# A minibinder against a bacterial YdhG-like protein

The starting design is a 67-residue helical minibinder that rests its first and third helices against a bacterial YdhG-like domain-containing protein. All structures and binding outcomes here are predictions, not measurements.

Target: MKSPKFNSVEEYLASLDPTKERTLRSVIDLILTQFPELESKMSWNVPNIHRNGKYVVGVCAYKHHLTFSPWSFRVIENFKVRLGKFVLFKNCFQIPVDWEIDEELVKDLVRARLAELD

Starting design: NVEELENRIFFTAQDLIQQGNITFEELKKIVKKIIKSSGFSEEQQNALLKPALFEVEIMMAYAKADQ

Predicted structure:
Amino acid sequence: MKSPKFNSVEEYLASLDPTKERTLRSVIDLILTQFPELESKMSWNVPNIHRNGKYVVGVCAYKHHLTFSPWSFRVIENFKVRLGKFVLFKNCFQIPVDWEIDEELVKDLVRARLAELD
Amino acid sequence: NVEELENRIFFTAQDLIQQGNITFEELKKIVKKIIKSSGFSEEQQNALLKPALFEVEIMMAYAKADQ
Repeated sequence: MKSPKFNSVEEYLASLDPTKERTLRSVIDLILTQFPELESKMSWNVPNIHRNGKYVVGVCAYKHHLTFSPWSFRVIENFKVRLGKFVLFKNCFQIPVDWEIDEELVKDLVRARLAELD
Repeated sequence: NVEELENRIFFTAQDLIQQGNITFEELKKIVKKIIKSSGFSEEQQNALLKPALFEVEIMMAYAKADQ
């Protein structure tokens, strides 16, 4: 299944079914609200969050899951125990399409990635 | 023009992965060739390589797992 080119984060989100759109929008909005120095934009044809041109978070929707990546193998490894209930890859983890967002987990992942960029 | 290079890599990788005939090692070689031929400086190429391989690895893992 091939993705078309998306020209904005809003266009990407609008292309998703409502449940996926709601969940990803909530994750993105949480991060941008809690970390106002960050900006969202498309990178690699999926929504990304950057600080001064550096990758901080990437999110994506697949058929049955969403993905979250803090753009760091080390952050994922350091959070391995807290991420134990998720399907975990070395650079991202899967979240349910209707995830009840664990806000503290999301904020802590962002803080850990930002600390690497400092 | 970094976004154009990112998109070229993304859509090339998507096409190859969808065909189902490529290994990760082969895809890495193709991504490196795209970056090398991009016309960017050596410094910019080096800065893009890790993010590109990071992204392509995600794409490949999830293309197989998406049910």

Helix 1 runs along the target's N-terminal segment and its W44 loop. Helix 3 reaches the other residues of the site, including the target's W71, F73, F89 and Y62. Each step modifies the incumbent, the best design so far, and is compared with it.

1. The first step combines Q to V at position 14 (helix 1), A to V at position 52 (helix 3) and D to R at position 66 (C-terminal loop). It scores far below the starting design, which stays. No reliable complex emerges. Valine cannot reproduce Q14's side-chain hydrogen bonding to target S3, it adds bulk beside target W44, and arginine brings positive charge near target K63. Any of these could be responsible.

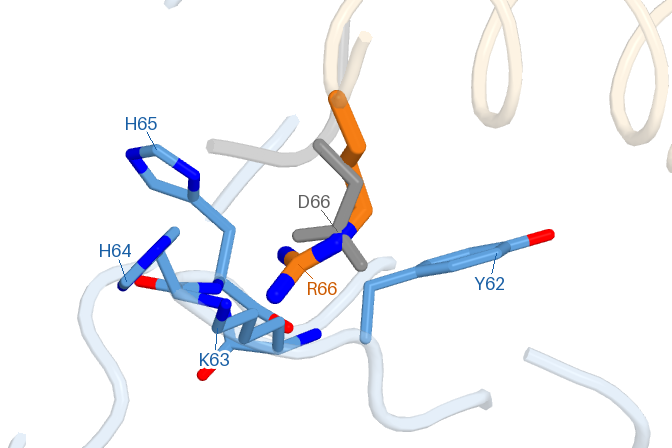
D to R at position 66, overlaid on the earlier pose near target Y62, K63, H64 and H65, with the old side chain gray, the new one orange and target residues blue. Only one of the repeated predictions is pictured each time, with dashes for its possible hydrogen bonds; a bond that most other predictions lack is treated as absent in the text.

2. With I to W at position 9, in helix 1, the design underperforms badly in silico and is dropped. I9 lies against target W44. The variant cannot be placed with confidence, perhaps because a second indole ring does not fit there.

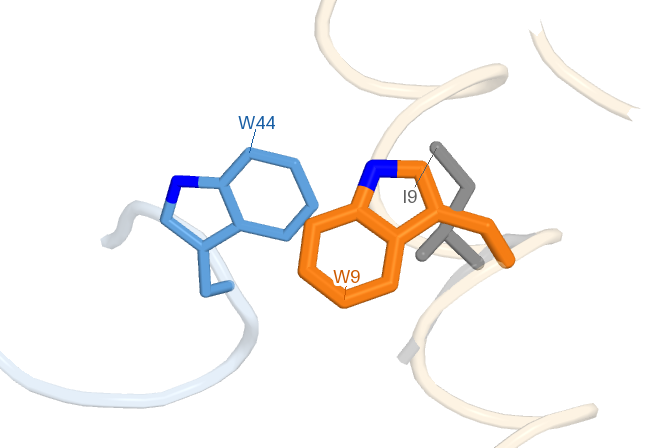
I to W at position 9, overlaid on the earlier pose beside target W44.

3. Replacing E with R at position 6, also in helix 1, is predicted to be severely damaging, so the incumbent stands. E6 touches target S43 and W44 and hydrogen-bonds to target Y55. Arginine, which yields no dependable binding mode, is longer, oppositely charged and a donor where glutamate is an acceptor.

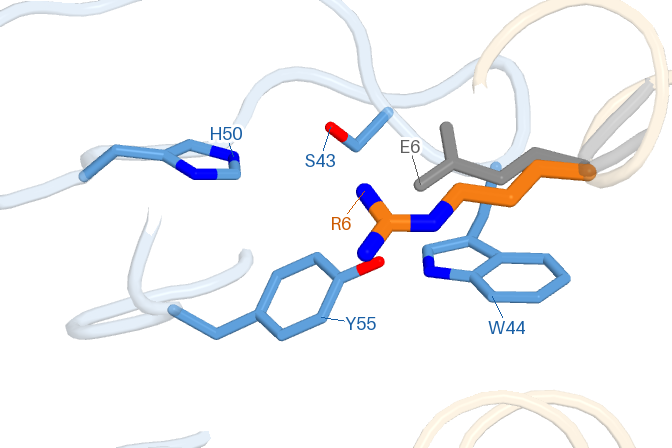
E to R at position 6, overlaid on the earlier pose near target S43, W44 and Y55.

4. E to K at position 57, in helix 3, is expected to give a much weaker binder and is not kept. E57 forms a salt bridge with target K90. The variant's placement is uncertain, but the reversal plausibly turns that attraction into repulsion.

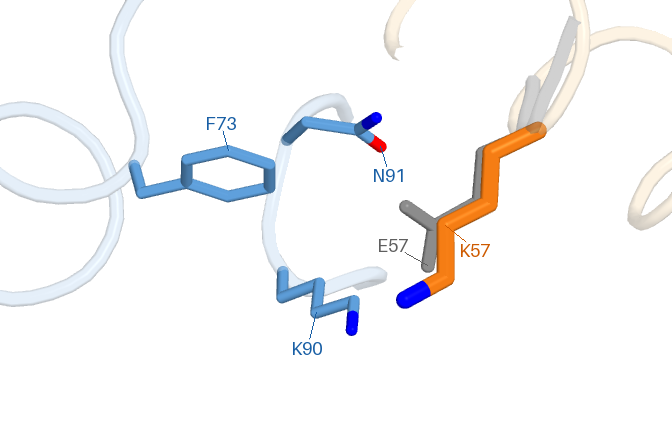
E to K at position 57, overlaid on the earlier pose near target F73, K90 and N91.

5. This step makes I to V at position 9, Q to Y at position 14 and F to W at position 54, in helix 3. The modelled interface deteriorates, and the set is discarded. V9 still meets target W44, while W54 keeps the phenylalanine's contacts and adds a hydrogen bond to target S69. However, Y14 loses the bond to the target's S3 backbone, and the binder's D15 salt bridge and E6 and Q18 hydrogen bonds disappear. These polar losses may outweigh the gain, though no single replacement can be blamed.

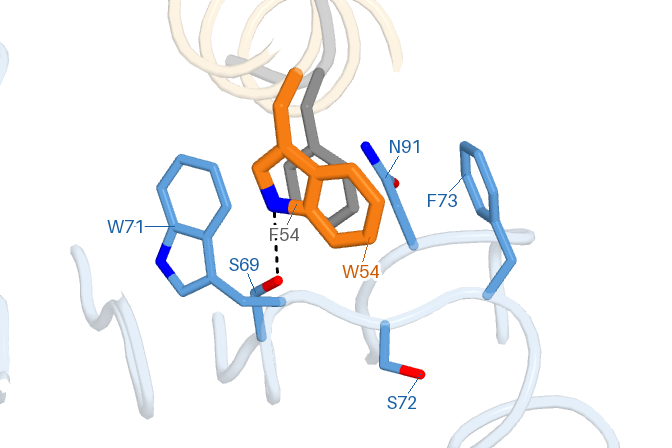
F to W at position 54, with target S69, W71, S72, F73 and N91.

6. A to E at position 61, in helix 3, outperforms the starting design in silico and becomes the incumbent. The alanine sits against target F89, which the glutamate only grazes. Binder Y62 gains a hydrogen bond to target H65, while binder Q18 and D66 lose theirs to the target backbone. The contacts do not clearly explain the improvement.

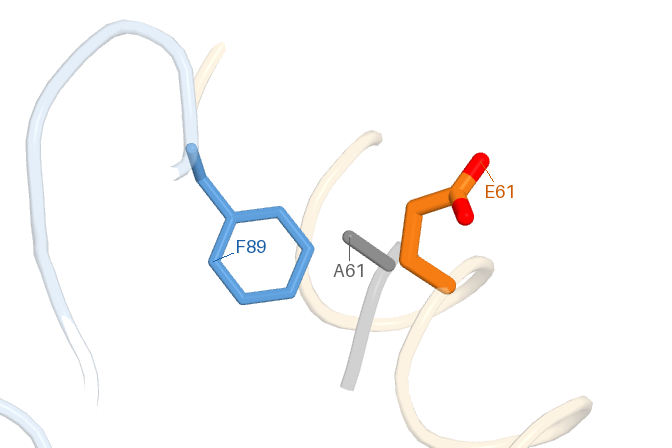
A to E at position 61, beside target F89.

7. After E to Q at position 6, the design scores below the incumbent and is set aside. Glutamine keeps the contact with target W44 and the bond to target Y55, but loses the bond E6 now makes to target S43. Binder Y62 also loses its hydrogen bonds. Because the two side chains are nearly the same shape, the carboxylate itself probably matters.

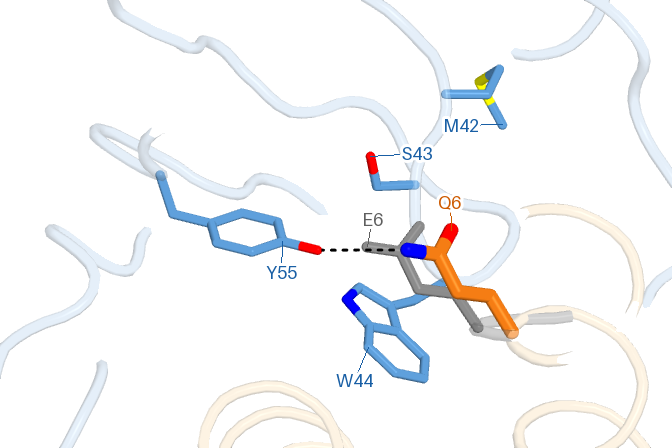
E to Q at position 6, with target S43, W44 and Y55.

8. Here the replacements are E to S at position 6, L to Y at position 48 and I to V at position 58, the latter two in helix 3. They are predicted to be highly damaging and are not retained. No trustworthy pose results. Serine removes the carboxylate, tyrosine adds bulk near target W44 and Y55, and valine shortens a side chain touching target F89. Their effects cannot be separated.

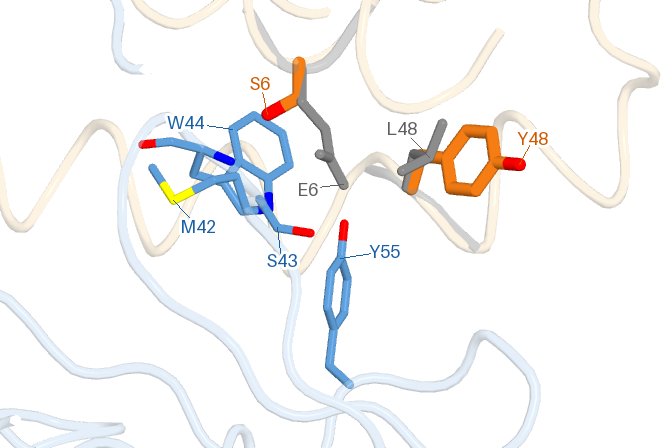
E to S at position 6 and L to Y at position 48, overlaid on the earlier pose near target S43, W44 and Y55.

9. E to W at position 6, D to F at position 66 and Q to W at position 67 together score far below the incumbent, which remains. The two loop residues have little or no target contact beforehand, and the variant has no convincing docked arrangement. Losing E6 is again a suspect, but the new aromatics in the loop could also contribute.

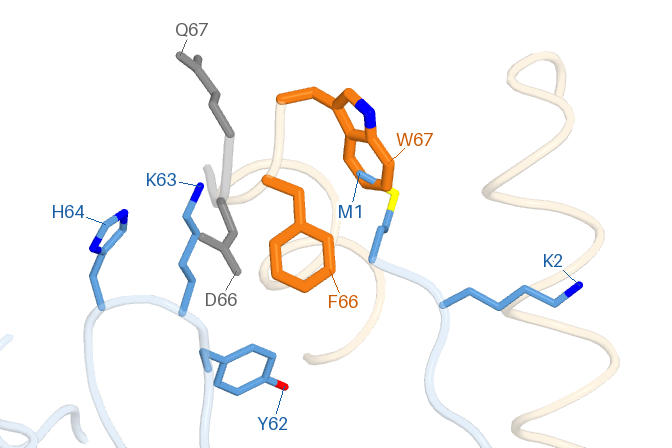
D to F at position 66 and Q to W at position 67, overlaid on the earlier pose near target Y62, K63 and H64.

10. Y to W at position 62, in helix 3, yields what is expected to be a weaker binder, and it goes no further. The tyrosine hydrogen-bonds to target H65 and Q94. Tryptophan still touches target Y62 and H65 but loses those bonds, along with contact with target T67 and F89. Its larger ring seems poorly matched to this partly polar patch.

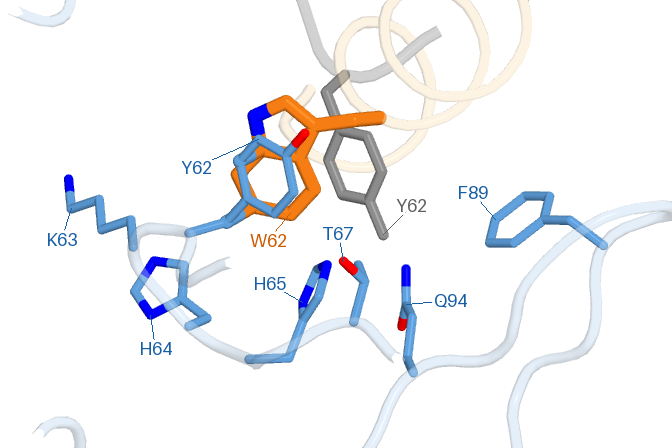
Y to W at position 62, with target Y62, H65, T67, F89 and Q94.

11. With E to F at position 55, in helix 3, the modelled interface improves, giving a new incumbent. The glutamate touches only target W44, whereas phenylalanine also reaches target V46 and W71. An aromatic ring likely suits this hydrophobic cluster better than a charge does. Binder E6 exchanges its bond to target S43 for one to the W44 backbone, and binder Y62 loses its bond to target H65.

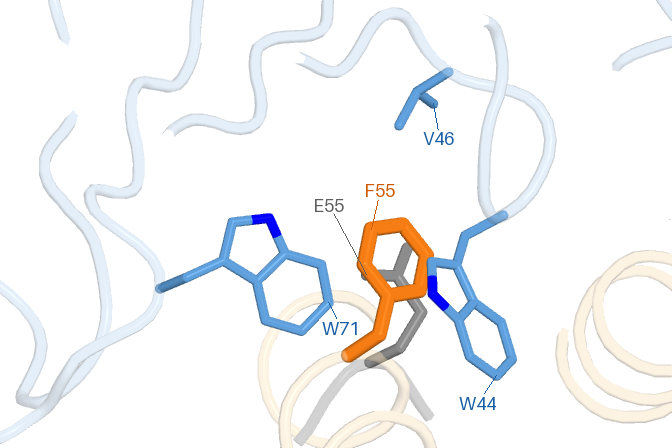
E to F at position 55, with target W44, V46 and W71.

12. Combining E to R at position 3 (helix 1), F to M at position 54 and F to L at position 55 scores about level with the incumbent, which is kept. M54 preserves the ring's contacts and bonds through its backbone to target N91, while L55 loses target V46 and W71. Position 3, previously almost clear of the target, now touches target M42 and hydrogen-bonds to the backbone of target F6 and N7. Gains and losses may cancel.

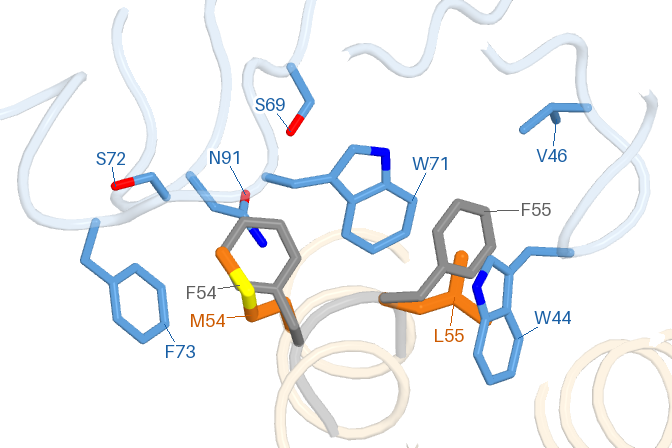
F to M at position 54 and F to L at position 55, with target W44, V46, W71, F73 and N91.

13. Helix 3 receives A to G at position 52, Y to N at position 62 and A to S at position 65. The result outperforms the incumbent in silico and takes its place. N62 hydrogen-bonds to target H65, T67 and Q94, bonds the tyrosine lacks at this stage. S65 trades alanine's contact with target F89 for a bond to Q94. G52 hardly meets target W44, but binder L48 and P51 now lie against it. Both the polar network and the freed space could help, and neither is tested alone.

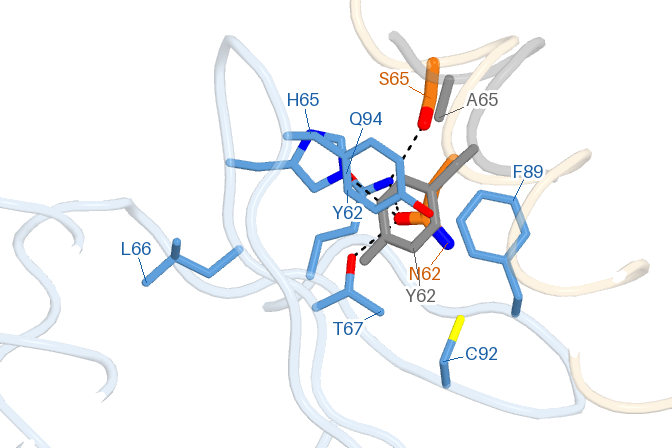
Y to N at position 62 and A to S at position 65, with target Y62, H65, T67, F89 and Q94.

14. I to V at position 58 is predicted to be tolerated, with no gain, so isoleucine stays. Both side chains contact target N91 and C92, suggesting that the extra carbon is dispensable in this background.

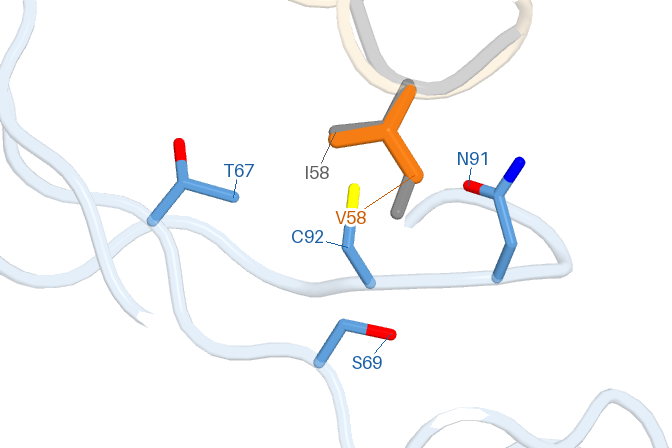
I to V at position 58, with target N91 and C92.

15. Q to E at position 14 leaves the modelled interface about as good as before and is not adopted. Glutamate keeps the bond to the target's S3 backbone and adds one to the S3 side chain, but loses contact with target K2. Either residue can apparently serve as the acceptor.

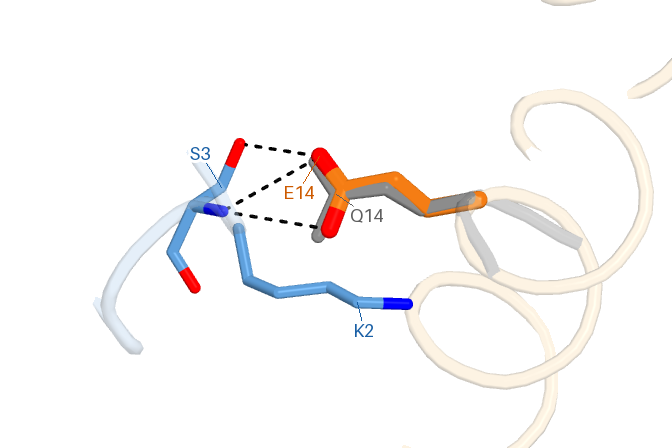
Q to E at position 14, with target K2 and S3.

16. F to Y at position 10, in helix 1, is predicted to be neutral, and the incumbent holds. The ring still lies against target W44 and N45, though it loses target S3. The hydroxyl finds no hydrogen-bond partner on the target.

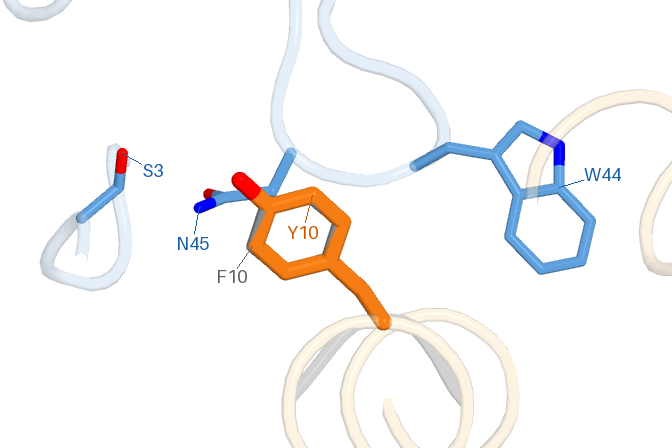
F to Y at position 10, with target S3, W44 and N45.

The best design is that of step 13, carrying G52, F55, E61, N62 and S65. It has a confidently modelled interface and is expected to be a much stronger binder than the starting design.

Final design: NVEELENRIFFTAQDLIQQGNITFEELKKIVKKIIKSSGFSEEQQNALLKPGLFFVEIMMENAKSDQ

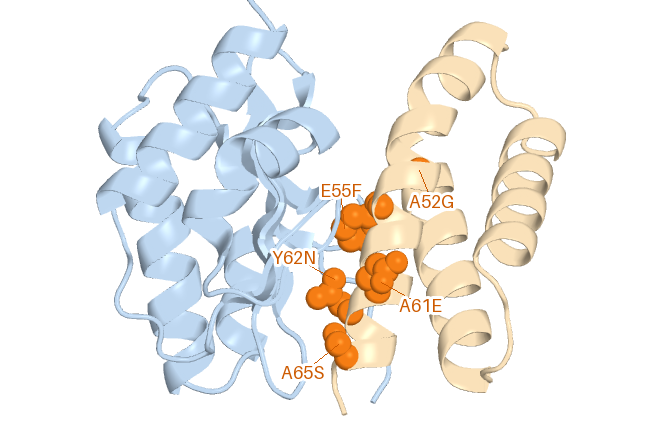
The final complex, with the target pale blue, the binder pale orange and side chains that differ from the start as orange spheres.

Against this target, the predictions favor hydrophobic cover for W44 and W71, supplied by binder I9, F10, L48, P51, F54 and F55, with an aliphatic residue at 58 beside target N91 and C92. Around that core they favor glutamate at binder position 6, a hydrogen-bond acceptor at 14 and, as a set, glycine at 52 with small polar residues at 62 and 65 facing target H65, T67 and Q94. Glutamate is also preferred to alanine at 61, for unclear reasons. They argue against tryptophan at binder positions 9 and 62, lysine at 57 near target K90, and giving up the carboxylate at 6.